# Side-chain replacements in an antibody against acylphosphatase

The target was an acylphosphatase from Gemmataceae: MAKVVYYSGHVQGVGFRATTAWIARTHPQIRGWVRNLSDGRVELLADGESSAIETFLADVRERMADHITAEETFEREPDQALTGFRIAH

The starting binder was an antibody Fv: VH: QVQLVQSGAEVKKPGSSVKVSCKASGGSFSDNVYSWVRQAPGQGLEYLGWILPINDWTKYNEKFKGRVTITADKSTSTAYMELSSLRSEDTAVYYCARLELDDEEPDIIFYWGQGTMVTVSS VL: DVVMTQSPLSLPVTLGQPASISCRSSQSLGGSDGNTSLYWFQQRPGQSPRRLIYKASKRSSGVPDRFSGSGSGTDFTLKISRVEAEDVGVYYCMQLLRKKITFGQGTKLEIK

The two are predicted to dock like this:
Amino acid sequence: MAKVVYYSGHVQGVGFRATTAWIARTHPQIRGWVRNLSDGRVELLADGESSAIETFLADVRERMADHITAEETFEREPDQALTGFRIAH
Amino acid sequence: QVQLVQSGAEVKKPGSSVKVSCKASGGSFSDNVYSWVRQAPGQGLEYLGWILPINDWTKYNEKFKGRVTITADKSTSTAYMELSSLRSEDTAVYYCARLELDDEEPDIIFYWGQGTMVTVSS
Amino acid sequence: DVVMTQSPLSLPVTLGQPASISCRSSQSLGGSDGNTSLYWFQQRPGQSPRRLIYKASKRSSGVPDRFSGSGSGTDFTLKISRVEAEDVGVYYCMQLLRKKITFGQGTKLEIK
């Protein structure tokens, strides 16, 4: 499955994307990407098993909690073309 | 090309501190992880901790909790490891390693410094 | 913490013969070659470590094809199909799970 999460708060310019990418490399079941949005939010796509996604997102939330004021999560169709986790633009 | 150049060898007395530097050149400094690993004479590799300089995110091996401090200076592209309350068993070669994310091959590229010998003796 | 256990710790081998090194983790590192967080490093005498294998089974660029890695879950193996003199050194398995790095004890490969 896949999930898209939108993070609001002081989430740009604080290492959010780099931190997320490094967390993802320690979660070998997760594929996806993270990017900054022009409206000041961060968009994260996580593709994998549901429990693996939950564990990964919990680590991101734990690390970035002081910067996040809100998050919205949506389900998405899996993307079979994804081969890893990267910072997107 | 990425290079990591570490500070020179040090001789220290028990109870003192040592701060080893690791200056990086090539590529971006701030968004890569800098890890510290040591190797006592005739012994294996032992992880100390790491830092992500862009936001100073650090993780430490609990064996060294309270004695190791890892920092980074983005303006000089230099990572630091400080070990306090030195003991003779802290005699080792200390390595810095830069861990880069590889987008083409979704894994981690490792670059190693040359090592810094720290000798703790009275 | 994840504990990495290597066997053997000392491995004398005749030139041209195969060598095999085992690494066992205290926690699963994943079930497939695609995303297993298991690495093998070689450290030649007097040198910094060099990555040989990543994702349990993938050779790093410039690593001869006589080196191969295998395994999943908690059990991993590094094999050298025909040992050469340049293979002398210490071999470490390493894991990176939940932002922690743990090395095995090392296996010293020597030519007997």

Numbering runs sequentially along each chain and follows no antibody scheme. Binder residues are marked VH or VL, and unmarked residues belong to the target.

The site centered on a helical stretch bearing T19, W22, I23, R25 and T26. On one side lay the helical residues D59 and R63, and on the other P28 and the segment from T83 to R86.

Every structure and outcome here reflects a computational prediction of the interface, and none was measured in a laboratory. Each mutant was built on the best design so far, the incumbent, and compared with it.

## 1. VL N35E

VL N35, in CDR-L1, rested against target P28 and hydrogen-bonded to its backbone. The prediction was that a glutamate mutant, if tested, would come out level with the incumbent. Glutamate only grazed P28, suggesting that the asparagine's contacts contributed little. The starting design stayed.

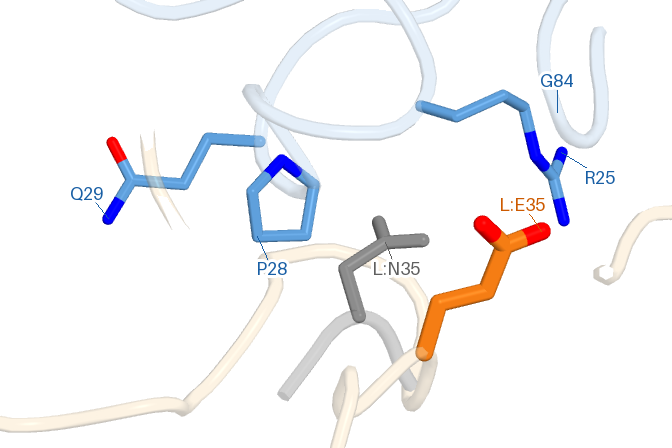
VL N35E is shown near target R25, P28, Q29 and G84, with the old side chain gray, the new one orange and target residues blue. These views use one predicted model apiece and draw its polar contacts as dashes; the text goes by what most predictions agree on, which may be fewer bonds.

## 2. VH D107E and VL N35S

VH D107, in CDR-H3, had only marginal contact with R25, while VL N35 met P28. Modeling suggested that, with both replaced, the binder retained its affinity. Glutamate remained at the fringe of R25, and serine touched P28 without the hydrogen bond. New contacts from VL R98 to T55 and VL K99 to T26 brought no net benefit, and neither replacement was kept.

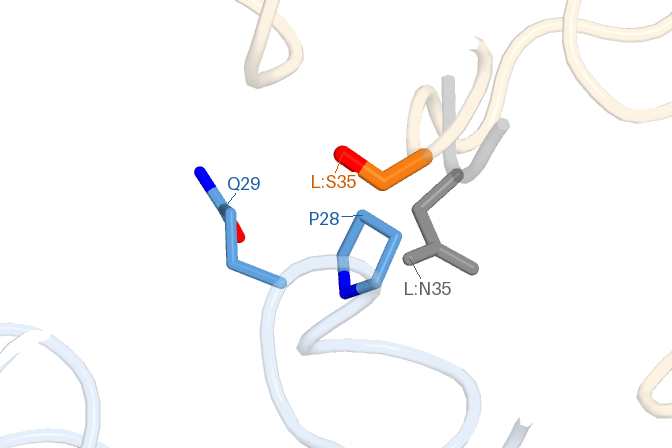
VL N35S is shown beside target P28 and Q29.

## 3. VH D107E

The aspartate that brushed R25 was now lengthened to glutamate on its own. Predicted affinity was maintained. The longer side chain still scarcely reached R25, and VL N35 lost its hydrogen bond to P28, again without apparent cost. The incumbent stood.

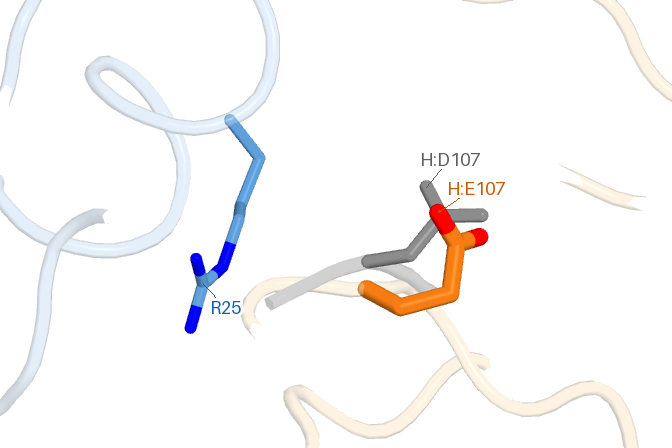
VH D107E is shown beside target R25.

## 4. VH P106Y and VL L96I

VH P106, in CDR-H3, lay against T83 and G84, with its backbone hydrogen-bonded to R25. VL L96, in CDR-L3, touched T26. Modeled engagement of the target intensified, and the double mutant became the incumbent.

Tyrosine spread across R25, G84 and F85 and hydrogen-bonded to the F85 backbone, while isoleucine stayed on T26. Elsewhere, VH N55 gained a backbone hydrogen bond to R63, the CDR-L3 contacts of mutant 2 reappeared, and VL N35 lost its bond to P28. Tyrosine's broad ring and polar tip offered a plausible explanation, but neither replacement was tried alone.

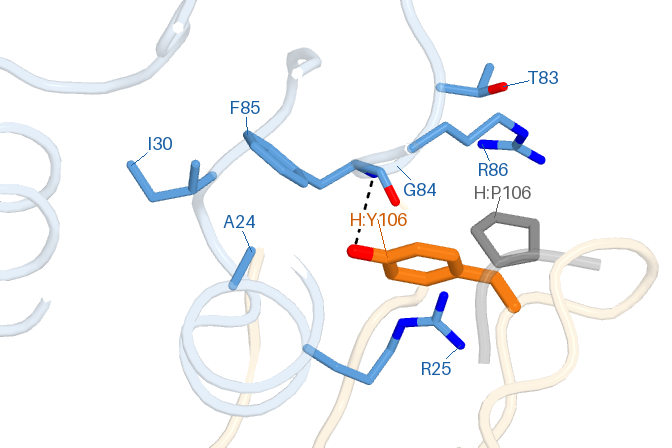
VH P106Y is shown among target residues including R25, T83, G84 and F85.

## 5. VL D33Y

VL D33, in CDR-L1, skimmed P28 and R31. The tyrosine mutant's predicted grip was no tighter or looser than before. Tyrosine leaned on R31 and hydrogen-bonded to it, and VL N35 bonded to the T83 backbone. Such peripheral bonds may merely have replaced bonds to water. The replacement was dropped.

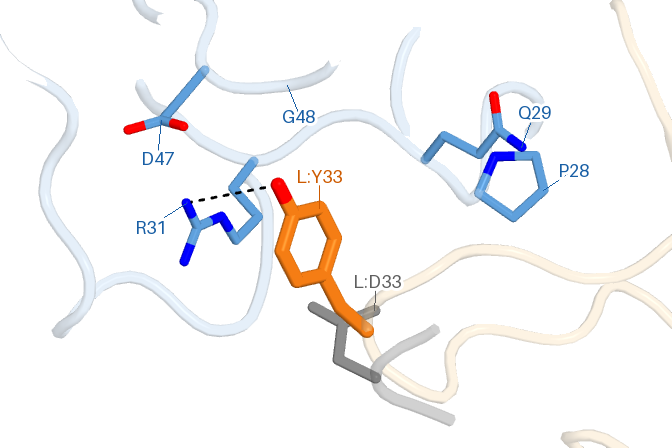
VL D33Y is shown with target P28, Q29, R31, D47 and G48.

## 6. VH V33W

VH V33, in CDR-H1, sat against target W22. The tryptophan mutant was predicted to bind worse and was discarded. The new ring still touched W22, but VH W50 no longer did, so the extra bulk probably crowded a shared pocket.

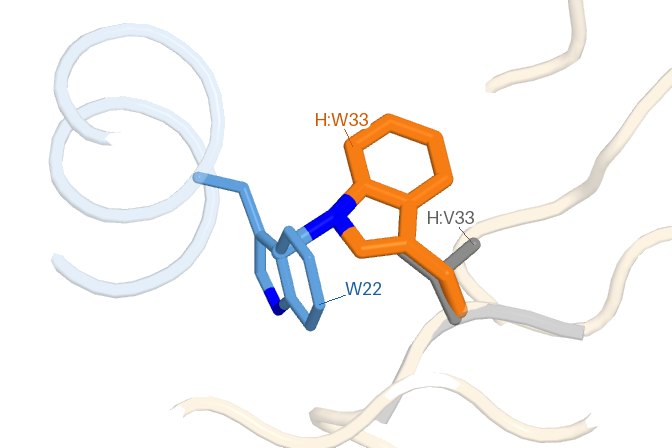
VH V33W is shown beside target W22.

## 7. VH L101D and VH D102L

In CDR-H3, VH L101 covered A21, W22 and R25, and the backbone of VH D102 hydrogen-bonded to R25. With their side chains exchanged, the mutant was expected to finish far behind the incumbent.

The new aspartate formed a salt bridge with R25 but left A21 and W22, and the new leucine hardly reached R25. VH N55 also lost hydrogen bonds to V14 and R63. Putting a charge on a nonpolar patch was a likely cost, although the two replacements could not be judged separately. Neither was kept.

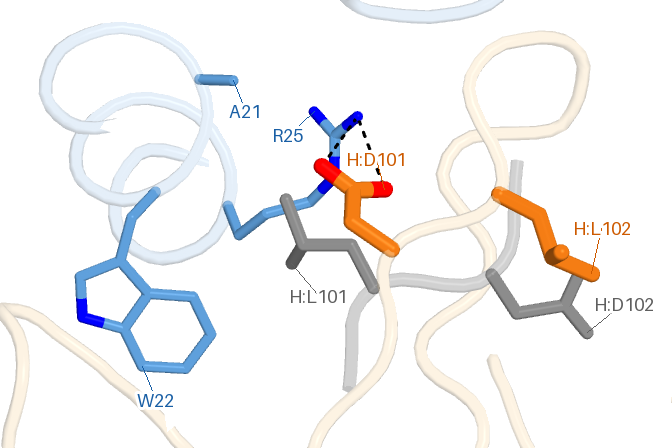
VH L101D and VH D102L are shown with target A21, W22 and R25.

## 8. VH L99I

VH L99, in CDR-H3, was another neighbor of W22. Modeling suggested that the binder lost affinity with isoleucine there. The residue still touched W22, but that ring lost VH L52 and gained VH W57 as a partner. Branching nearer the backbone may have disturbed a close fit, and leucine stayed.

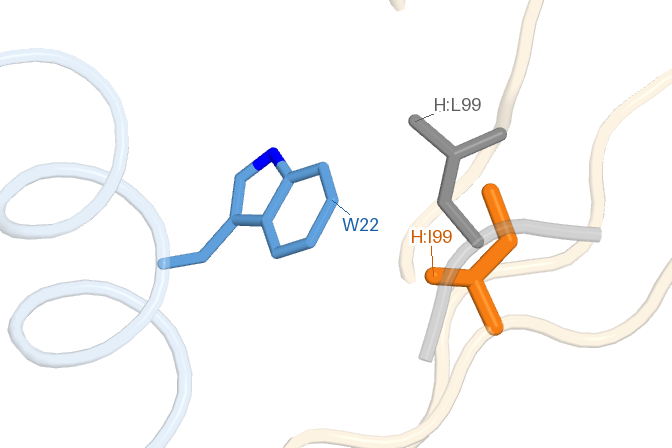
VH L99I is shown beside target W22.

## 9. VH W57F

VH W57, in CDR-H2, lay across T19, I23 and R63. With phenylalanine, predicted affinity improved, and this mutant became the incumbent. The smaller ring touched the same residues, so the contacts did not explain the gain. It may simply have fitted more easily.

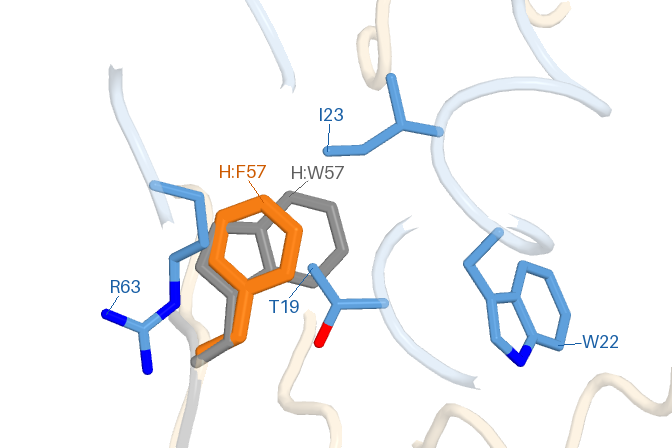
VH W57F is shown with target T19, W22, I23 and R63.

## 10. VH D107E

In this incumbent, VH D107 hydrogen-bonded to R25 through its backbone. With glutamate, computed engagement persisted unchanged. The bond survived, as was reasonable for one made by the main chain, and the replacement was not adopted.

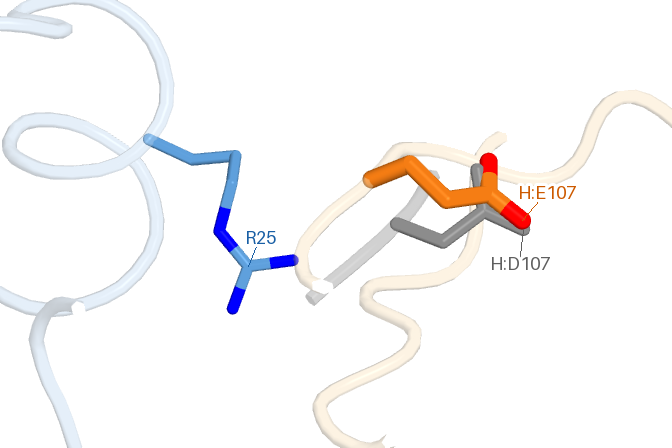
VH D107E is shown with target R25.

## 11. VL K99E

VL K99, in CDR-L3, now made a salt bridge with E62 and a backbone hydrogen bond to T26. After the charge reversal, the predicted grip was tighter than before, and the mutant became the incumbent.

Glutamate kept the T26 bond, touched I23 and paired with R63, despite lying near the negative D59. CDR-H2 contacts shifted too: VH W50 and VH T58 engaged R63 as VH N55 released it, and VH F57 traded I23 for M64. Either the new salt bridge or the removal of lysine could have accounted for the gain.

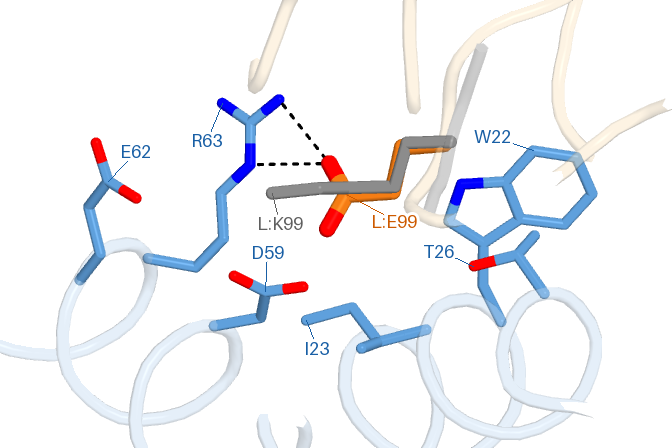
VL K99E is shown among target residues including I23, T26, D59, E62 and R63.

## 12. VL R98A

VL R98, in CDR-L3, lay along H27 and T55, formed a salt bridge with D59 and hydrogen-bonded to T26. The alanine mutant was predicted to bind worse. Only a bond between its backbone and that of T26 remained, suggesting that arginine's reach, charge or both mattered. Arginine was retained.

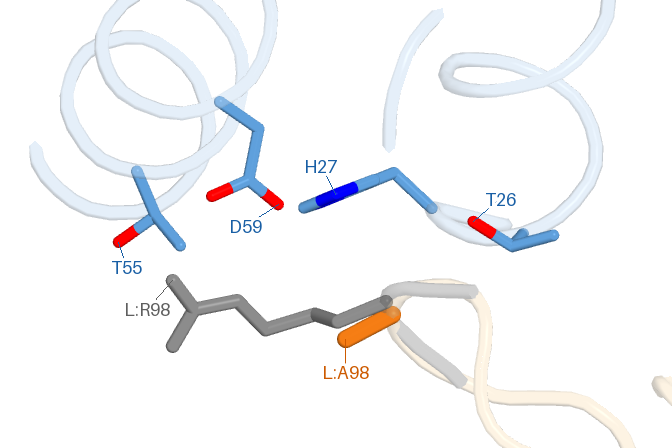
VL R98A is shown with target T26, H27, T55 and D59.

## 13. VH D107M

VH D107, still bonded to R25 through its backbone, was replaced by uncharged methionine. The mutant was expected to come out level with the incumbent and was not kept. The same bond persisted, which supported the view that this side chain mattered little.

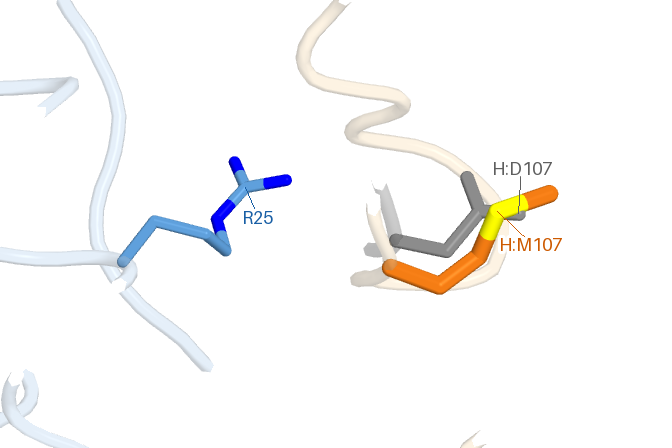
VH D107M is shown beside target R25.

## 14. VH D103L

VH D103, in CDR-H3, made a salt bridge with R25 and a backbone hydrogen bond to R86. Modeling suggested that the binder lost affinity upon its replacement. Leucine rested on R86 but made neither interaction, and VH Y106 lost its bond to F85. An acid probably suited this spot between arginines better than a hydrocarbon did, and aspartate stayed.

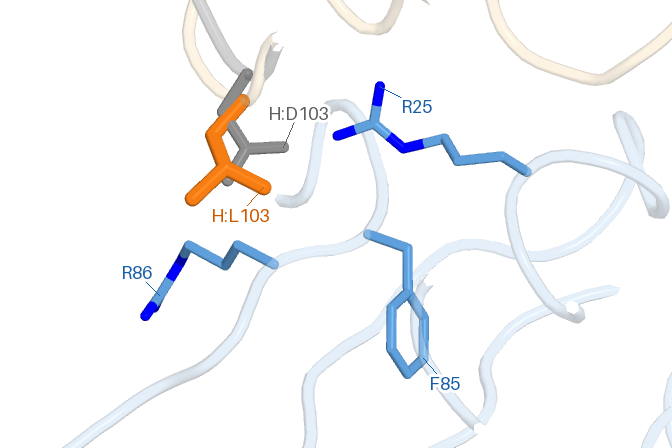
VH D103L is shown with target R25, F85 and R86.

## 15. VL E99Q

VL E99 touched I23, bonded to T26 and paired with R63, close to D59. With neutral glutamine, predicted affinity was maintained. The amide kept the I23 and T26 contacts, gave up the salt bridge and hydrogen-bonded to D59. Relief from repulsion may have balanced the lost attraction. Glutamate remained in the incumbent.

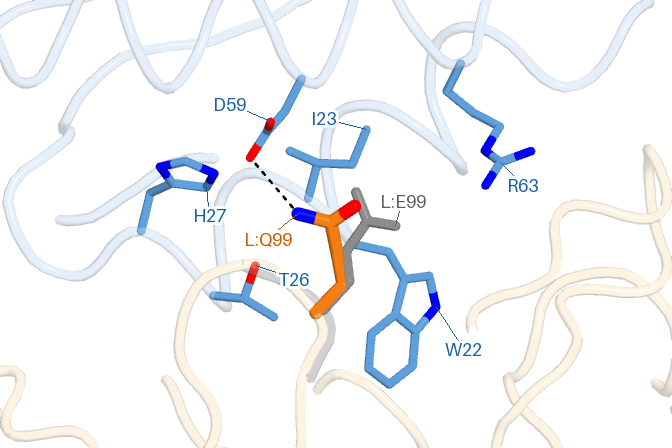
VL E99Q is shown among target residues including I23, T26, D59 and R63.

## 16. VL E99M

The same glutamate, between D59 and R63, was next replaced by methionine. Modeled engagement was essentially unchanged, and the incumbent stood. Methionine lay against I23 and D59 and kept the backbone bond to T26. Since acidic, polar and nonpolar residues fared alike, the gain in mutant 11 probably owed more to removing a positive charge near R63 than to forming a salt bridge.

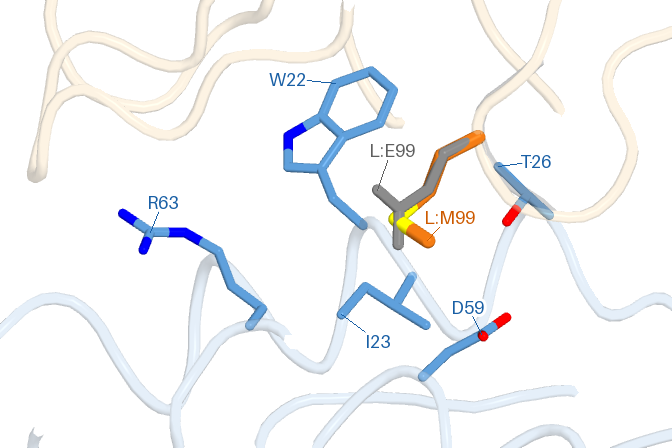
VL E99M is shown with target W22, I23, T26, D59 and R63.

## 17. VH L101Y and VH Y106Q

VH L101 covered A21, W22 and R25, while VH Y106 spanned R25, G84 and F85. The double mutant's predicted grip was about as tight as before, and it was not adopted.

VH Y101 touched only R25, and VH Q106 shifted to T83, hydrogen-bonding to its side chain and backbone. VH D102, VH D103 and VH D107 lost their polar links to R25, while VH L52 reached A18 and VL S32 bonded to R31. The new contacts may have offset the losses, but the separate effects remained unknown.

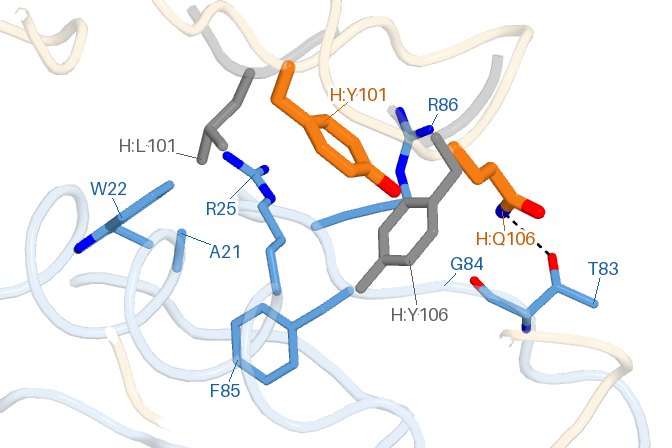
VH L101Y and VH Y106Q are shown among target residues including W22, R25, T83 and F85.

## The resulting design

The best design carried VH W57F, VH P106Y, VL L96I and VL K99E, and was predicted to bind far better than the start, with a confidently modeled interface.

Its sequence was: VH: QVQLVQSGAEVKKPGSSVKVSCKASGGSFSDNVYSWVRQAPGQGLEYLGWILPINDFTKYNEKFKGRVTITADKSTSTAYMELSSLRSEDTAVYYCARLELDDEEYDIIFYWGQGTMVTVSS VL: DVVMTQSPLSLPVTLGQPASISCRSSQSLGGSDGNTSLYWFQQRPGQSPRRLIYKASKRSSGVPDRFSGSGSGTDFTLKISRVEAEDVGVYYCMQILREKITFGQGTKLEIK

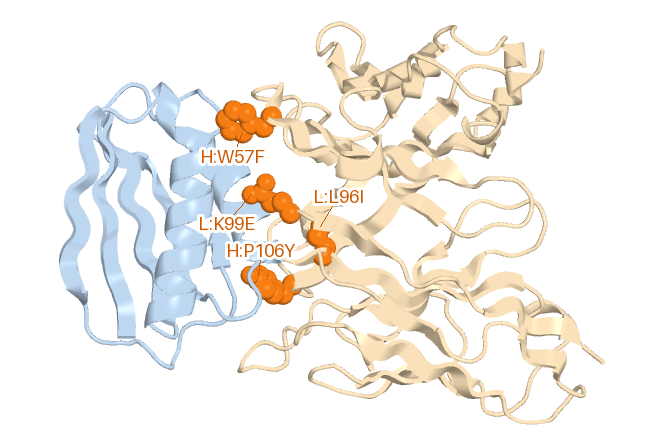
The whole complex is shown with the target pale blue, the binder pale orange and the side chains that differ from the start as orange spheres.

## What this target wanted from a binder

The predictions favored a close nonpolar fit around target W22, supplied by VH V33, VH L99 and VH L101, and phenylalanine over tryptophan at VH 57. Toward R25 and F85, they favored aspartate at VH 103 and tyrosine at VH 106, although tyrosine's gain came together with VL L96I, and VH Y101 with VH Q106 served about equally. In CDR-L3, they favored arginine at VL 98 facing D59, and an acidic or neutral side chain at VL 99 near R63.

The predictions argued against tryptophan's bulk at VH 33, isoleucine at VH 99, leucine at VH 103, alanine at VL 98, lysine at VL 99 and, most strongly, exchanging VH L101 and VH D102. The replacements tried at VH 107, VL 33 and VL 35 made little difference, even when they added contacts.